Q: The target is an abasic site processing protein from Anaerolineae. What is the site like?

A: It is mostly strands and loops, mixing aromatic and aliphatic side chains with polar and charged ones, several of them acidic.

Q: The target sequence is: MCGRFTLTAEISELQKVFPWVEFPKEMSPRYNIAPSQPVAVISNHNPKRVDFFVWGLIPNWAKDAQIGNRLINARAETLAQKPAFRGPYRYRRCLILADGFYEWQKEGKVKRPFLIRLKLAKPFAMAGLWDSWQSADGSEIYSCTIITCEANDLVKPIHERMPVILPSSAYQLWLTMSEMNLRQLEVLLQPYPASEMEAFAVSSLVNNPHQDRVECIQPI

The starting design, a 64-residue minibinder, is: MKRFSLKEFKDAYGKFLRRIDEQARRHGRKRLLRLLDRYARAKSDEEKLRLYEEIMREVFKRKR

Predicted complex (target, then binder):
């Protein structure tokens, strides 16, 4: 389960990775992004600007929003058949911005947190799906889920799953592919190359999702 | 006197909550608007986070 990540890069660095995108004037660094929090996305709803959706996809047909807290990931292998994800896969895709994610390695009863990221701490996008849920009084809530896949050789010793990280050459394709050609997206739902990534142990401070501080990303 | 506006927030929480505020005003969500005002006036990150959690619980309530 991919349930924590970071976005600590300055806007100038993000602008280099996403040159077509309008960023807000300022974005605070985030060292410990958790479910139910707003996350930075570039969606096919407004593909030329950063938007902020709540992490935890609420299907547009849901009767209440509790399901959103349970839909923080969508498995690449099955999402096309899942009622919550098949519509979003066809019509409502997004890039979820990050520069690292956490996973906890099980060693008996102890869980050890690791930060996993691209070499040189380069920002990237995770493949995401989004939906818009409307409450009975007409309020709209935009929410998203992270697509996951099997771990690559770097991540596998830590955890069995990882987020689908898109190569930068695929960002526009992911956002714009027609629902008539969805099969062409399947090749993108693969683990990112382990040779382009790094992982290291971090402090257990990150275990508390309220700890949003630079010490969370420091190697130990 | 003008109420402090959520459009002064430039980070992820501010951007997301600005949309919630606009919708709450449109739909007359009085309790939600009071929580949003308290969020905008809060002076510590700890209080802001607590209020965010209250706001999201209010947003996710089912129809009564």
């Amino acid at each position: 389960m991919c349930g924590r990540f970071t976005l600590t890069a300055e806007i100038s660095e993000l602008q280099k990775v996403f040159p077509w995108v309008e960023f807000p004037k300022e974005m605070s660094p985030r060292y410990n992004i958790a479910p139910s929090q707003p996350v930075a996305v570039i969606s096919n709803h407004n593909p030329k600007r950063v938007d902020f959706f709540v992490w935890g996809l609420i299907p547009n047909w849901a009767k209440d929003a509790q399901i959103g807290n349970r839909l923080i990931n969508a498995r690449a292998e099955t999402l096309a058949q899942k009622p919550a994800f098949r519509g979003p896969y066809r019509y409502r895709r997004c890039l979820i911005l990050a520069d690292g994610f956490y996973e906890w390695q099980k060693e008996g009863k102890v869980k050890r947190p690791f930060l996993i990221r691209l070499k040189l701490a380069k920002p990237f996008a995770m493949a995401g799906l989004w939906d818009s849920w409307q409450s009975a009084d007409g309020s709209e809530i935009y929410s998203c889920t992270i697509i996951t896949c099997e771990a690559n050789d770097l991540v596998k010793p830590i955890h069995e799953r990882m987020p689908v990280i898109l190569p930068s050459s695929a960002y526009q394709l992911w956002l714009t592919m027609s629902e008539m050609n969805l099969r062409q997206l399947e090749v993108l739902l693969q683990p990112y190359p382990a040779s382009e990534m790094e992982a290291f142990a971090v402090s257990s401070l990150v275990n508390n999702p309220h700890q949003d501080r630079v010490e969370c990303i420091q190697p130990i | 006197m003008k109420r402090f506006s959520l459009k002064e927030f430039k980070d992820a929480y501010g951007k997301f909550l600005r949309r919630i505020d606009e919708q709450a005003r449109r739909h007359g969500r009085k309790r939600l608007l009071r929580l949003l005002d308290r969020y905008a006036r809060a002076k510590s990150d700890e209080e802001k986070l607590r209020l965010y959690e209250e706001i999201m619980r209010e947003v996710f309530k089912r129809k009564r």

How are its variants judged?

A: Each is compared with the template, the best design so far, from which it is made. Every structure and every change in binding here is a prediction, with no measurement behind it.

Q: What happens with Q23->N + R62->Y in the binder?

A: Q23, in helix 1, hydrogen-bonds to the backbone of target E140. Loop residue R62 does the same with target K63 and also touches target D64. The pair is predicted to weaken binding greatly, leaving no reliable placement for the binder. Asparagine may be too short to reach, and tyrosine lacks arginine's flexible donor group.

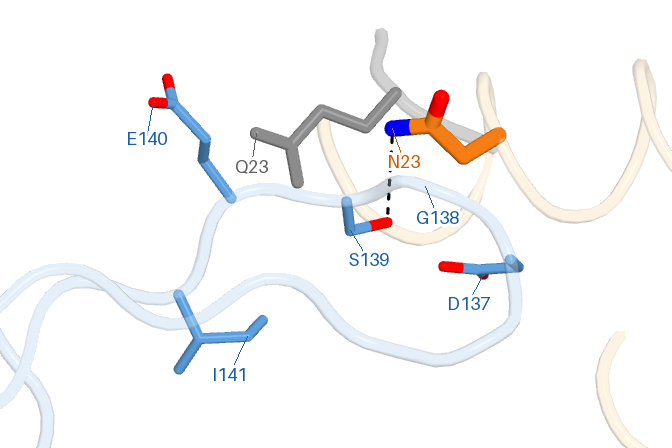
Q23->N near target S139, E140 and I141, with the old side chain gray, the new one orange and target residues blue. Here and below, any dashes link polar atoms that lie close in one sampled model; the text goes by what most predictions agree on, which may be fewer bonds.

Q: What about K10->Y + Y52->W?

A: K10, in a loop, has no lasting target contact. Y52, in helix 3, rests on target P38 and hydrogen-bonds to the backbone of target S36. This variant badly underperforms in silico, and its contacts are uncertain. Tryptophan is bulkier and lacks tyrosine's hydroxyl, which could matter, though either mutation may be responsible.

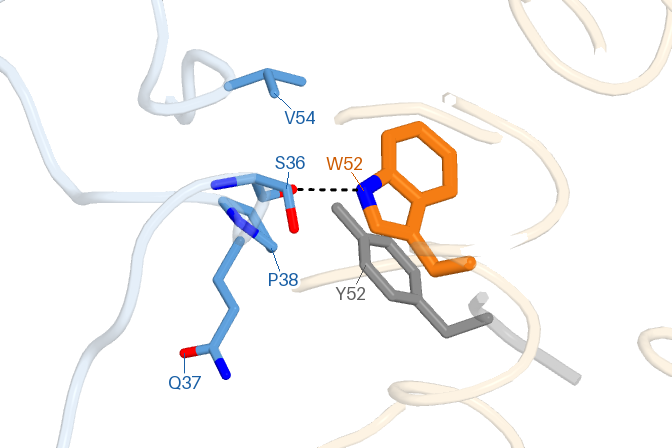
Y52->W beside target S36, Q37 and P38.

Q: And D11->N + R62->A?

A: Loop residue D11 only grazes target E26 and S28, while R62 holds the backbone of target K63. Predicted binding falls sharply, with no dependable complex. Alanine cannot make a side-chain hydrogen bond, but the lost charge at position 11 might also contribute.

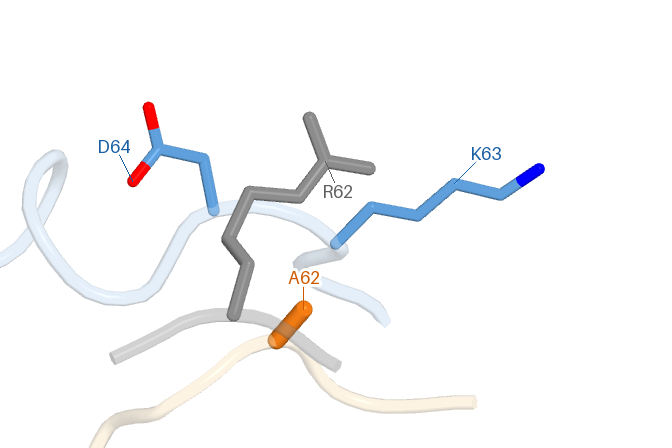
R62->A beside target K63 and D64.

Q: How does Y13->I + H27->S + F60->M fare?

A: In helix 1, Y13 lies against target Q37 and P38, and H27 meets target D137 and G138, hydrogen-bonding to the aspartate's backbone. F60, in helix 3, contacts target I58 and A65. The combination is predicted to weaken binding severely. No clear interface emerges, perhaps because three rings give way to side chains with less flat surface.

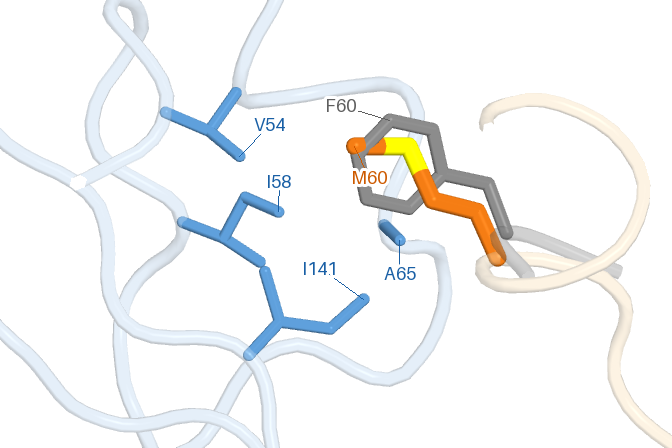
F60->M among target V54, I58, A65 and I141.

Q: What does Y13->W + H27->Y do?

A: It alters the ring on target Q37 and P38 and the ring by target D137 and G138. In silico it underperforms by a wide margin, and the binder's position is unresolved. Both replacements are aromatic but larger, so aromatic character alone seems insufficient for at least one of these positions.

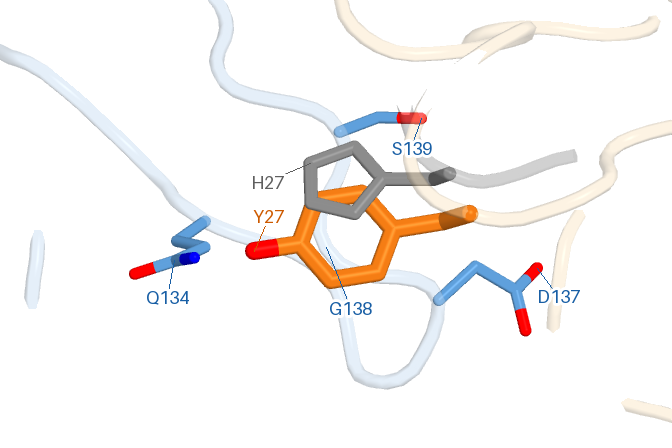
H27->Y near target Q134, D137, G138 and S139.

Q: What comes of E53->H + K63->Y?

A: E53, in helix 3, brushes target H210, and the binder's K63, in a loop, leans on target A136. Binding is predicted to be much weaker, without a trustworthy arrangement of the chains. Those modest contacts do not explain so large a loss.

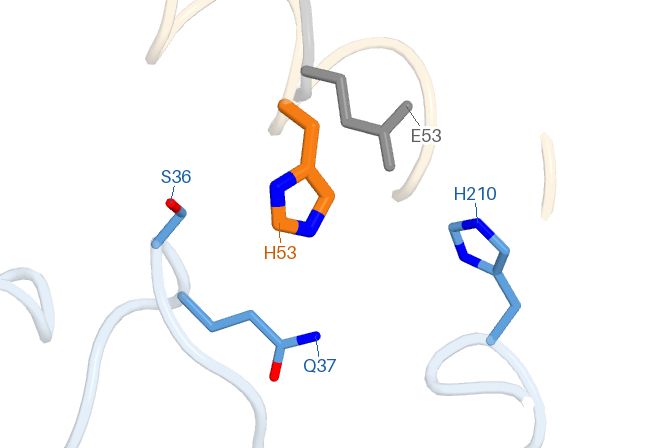
E53->H laid onto the template's pose, near target S36, Q37 and H210.

Q: How about A12->M + I20->L + F60->D?

A: In helix 1, A12 sits against target R30 and F52, and I20 just reaches target I141. F60 covers target I58 and A65. The variant falls far below the template in silico and has no settled interface. Methionine may crowd a spot suited to alanine, and aspartate would put a charge against nonpolar side chains.

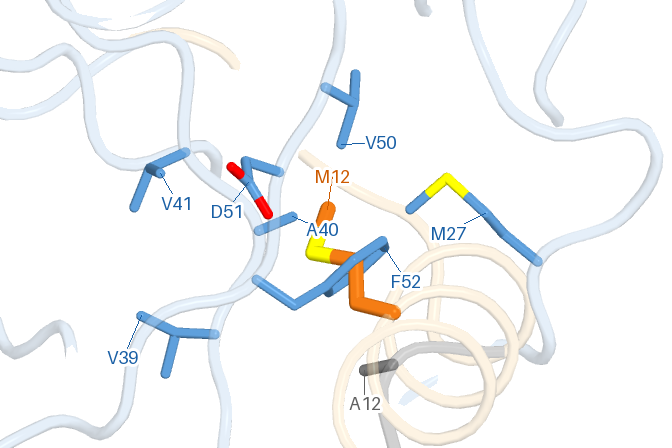
A12->M laid onto the template's pose, near target M27, A40 and F52.

Q: And D11->T + A12->L + Y52->T?

A: D11 skims target E26 and S28, A12 meets target R30 and F52, and Y52 engages target S36 and P38. Together the mutations are predicted to weaken binding greatly, and new contacts cannot be assigned. Leucine could crowd position 12 much as methionine might, while threonine is probably too short to stand in for tyrosine.

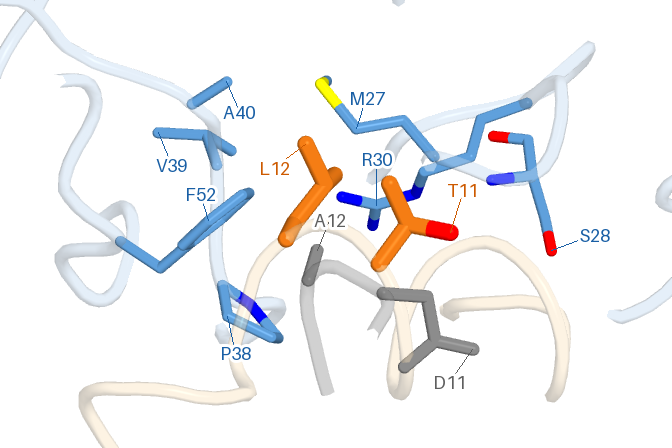
A12->L + D11->T laid onto the template's pose, near target S28, R30 and F52.

Q: What is the prediction for Y52->Q + R62->H?

A: Both original residues hydrogen-bond to the target backbone, at its S36 and K63 respectively. The variant underperforms heavily in silico, with no convincing binding geometry. Glutamine and histidine can both donate hydrogen bonds, so reach and shape may matter as well.

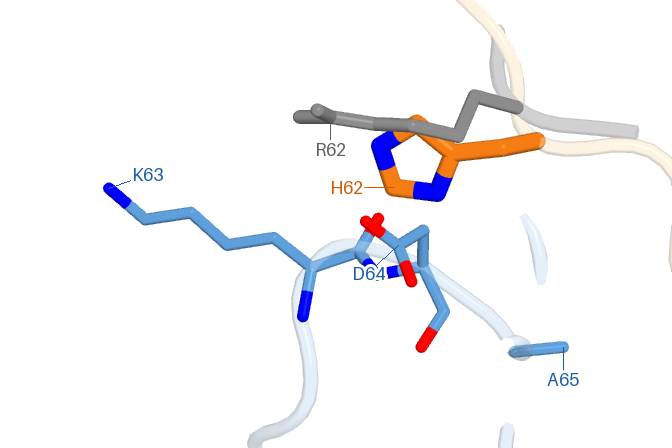
R62->H laid onto the template's pose, beside target K63, D64 and A65.

Q: What about K10->E + F16->L?

A: K10 has no steady partner, whereas F16, in helix 1, nestles among target P38, F52 and V54. A large drop in binding is predicted, and the placement is unreliable. Leucine may underfill this hydrophobic patch, although the charge reversal at position 10 cannot be excluded.

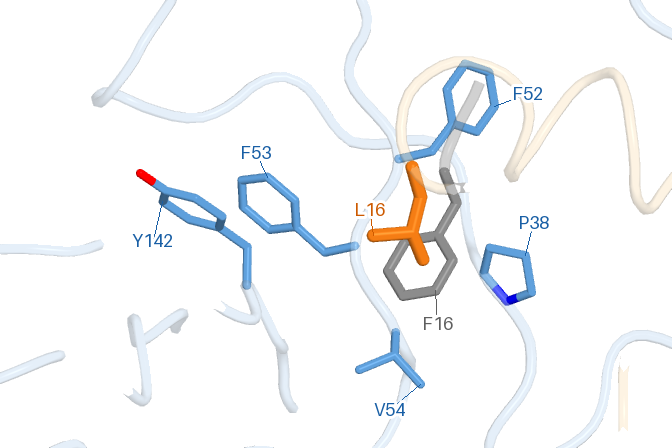
F16->L laid onto the template's pose, among target P38, F52 and V54.

Q: How does K7->R + H27->R fare?

A: Loop residue K7 makes no lasting target contact. H27 touches target D137 and G138 and bonds to the former's backbone. The pair is predicted to strengthen binding, and it becomes the template. R27 keeps the hydrogen bond and the contact with target G138 but no longer rests on target D137, while R7 finds no steady partner. Arginine's positive charge may suit this acidic loop, but the contacts at these positions do not explain the gain, and neither mutation is tested alone.

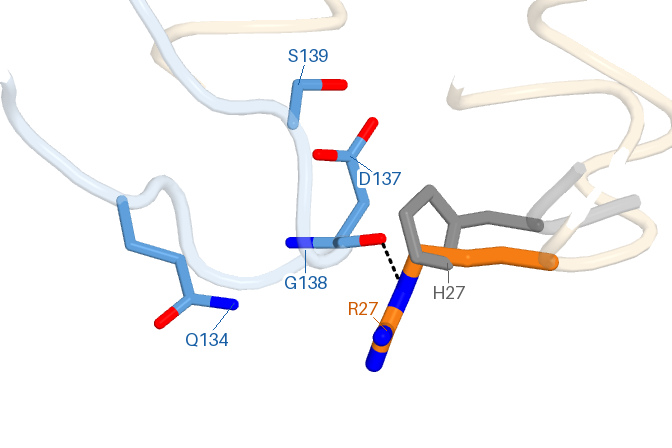
H27->R near target Q134, D137, G138 and S139.

Q: With R7 and R27 carried forward, what does F16->L + R27->L + L49->T do?

A: In this template F16 contacts target P38, F52, F53 and V54. R27 bonds to the backbone of target D137, and L49, in helix 3, lies on target H210. The variant badly underperforms in silico, leaving its interface undefined. Smaller side chains at 16 and 49 may lose packing, and leucine at 27 offers neither a charge nor a side-chain donor.

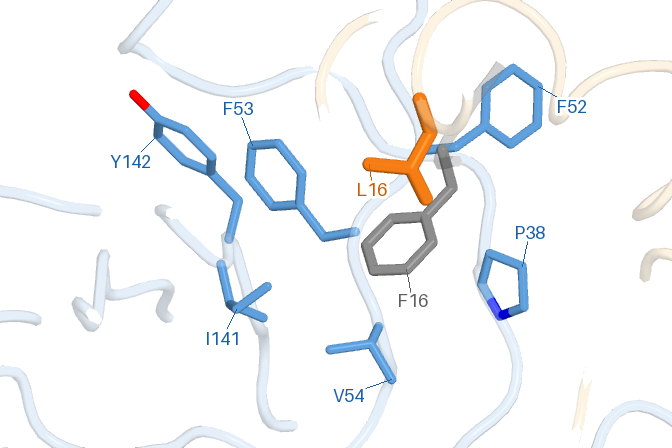
F16->L laid onto the template's pose, among target P38, F52, F53 and V54.

Q: And Y13->I + F16->M + K63->V?

A: Y13 covers target Q37 and P38, F16 occupies the neighboring hydrophobic patch, and binder K63 touches target A136. Predicted binding is far weaker, with no secure placement. Removing both rings around target P38 plausibly costs a close fit that isoleucine and methionine cannot restore.

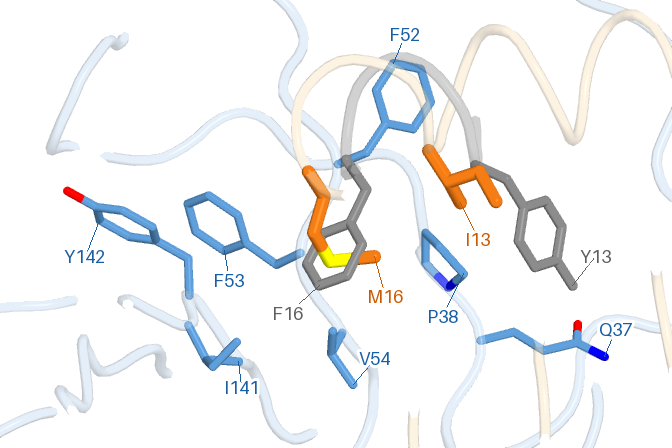
F16->M + Y13->I near target Q37, P38, F52 and V54.

Q: What happens with F9->V + K15->Y + R29->K?

A: Loop residue F9 has no persistent target contact. K15, in helix 1, lies against target P24 and F52, and loop residue R29 forms a salt bridge with target D137. This variant outperforms the template in silico and replaces it. Y15 keeps lysine's contacts and adds a hydrogen bond to the backbone of target E26. K29 still touches target D137 but loses the salt bridge, and V9 has no steady partner. Tyrosine is a plausible contributor, since its ring suits proline and phenylalanine while its hydroxyl can bond to backbone, but the three effects cannot be separated.

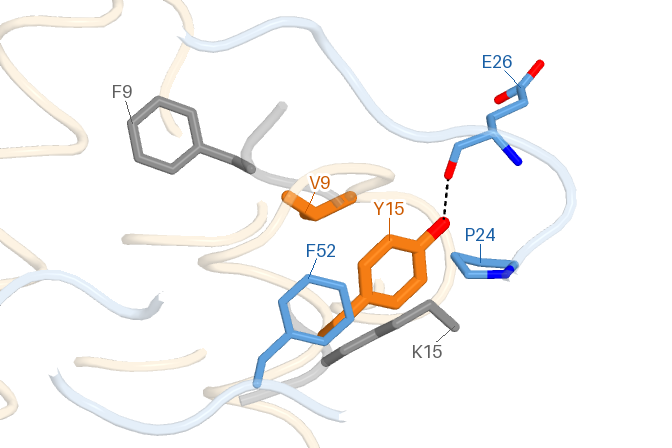
K15->Y + F9->V, with target P24, E26 and F52.

Q: With those also carried forward, how about K10->L + F16->K + L32->Q?

A: K10 now rests against target E26, F16 fills its hydrophobic patch, and L32, in helix 2, lightly brushes target D137 and S139. The set is predicted to weaken binding greatly and gives no reliable complex. Burying lysine's charge at position 16 is a likely cost, though the other mutations may add to it.

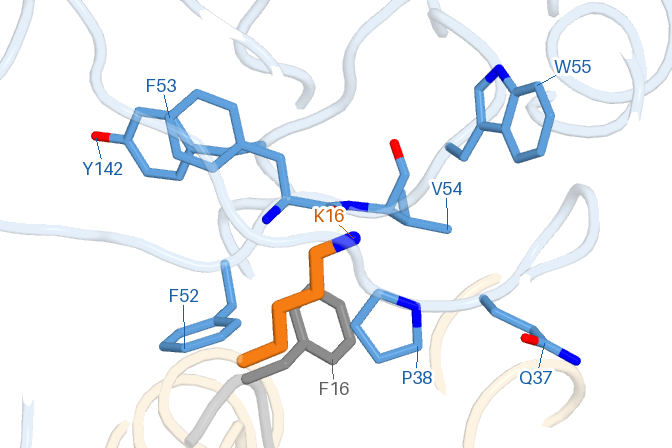
F16->K laid onto the template's pose, among target P38, F52, F53 and V54.

Q: Which design is best overall?

A: The one carrying K7->R + F9->V + K15->Y + H27->R + R29->K. It far outperforms the starting design in silico, and its interface is predicted with confidence.

Its sequence is: MKRFSLREVKDAYGYFLRRIDEQARRRGKKRLLRLLDRYARAKSDEEKLRLYEEIMREVFKRKR

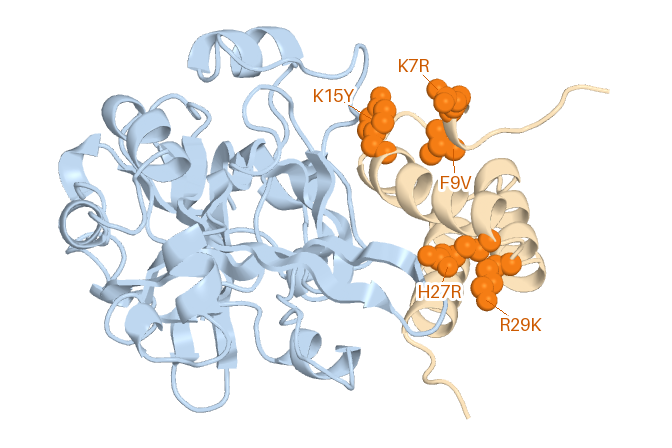
The final complex, with the target pale blue, the binder pale orange and side chains that differ from the start as orange spheres.

Q: What does this target want from a binder?

A: The predictions favor an aromatic face on helix 1. F16 covers target P38, F52, F53 and V54, with a small A12 nearby. Y13 and Y15 combine ring packing with hydrogen bonds, to target Q37 and the backbone of target E26 respectively.

Farther along, they favor long polar or positive side chains near acidic residues. R19 forms a salt bridge with target D51, Q23 bonds to the backbone of target E140, and K29 touches target D137. R27 lies on target G138, though its earlier hydrogen bond is absent from the final model.

Helix 3 supplies Y52 for target S36 and P38, plus hydrophobic packing: L49 on target H210, V59 joining helix 1's I20 on target I141, and F60 among target I58, A65, W133 and I141. Beyond it, R62 meets target K63, and the binder's own K63 meets target A136.

The predictions disfavor variants that enlarge A12, replace Y13, F16, Y52, F60 or R62, or put a charge against the hydrophobic patches. Since every mutation comes with others, these preferences remain inferences from combinations.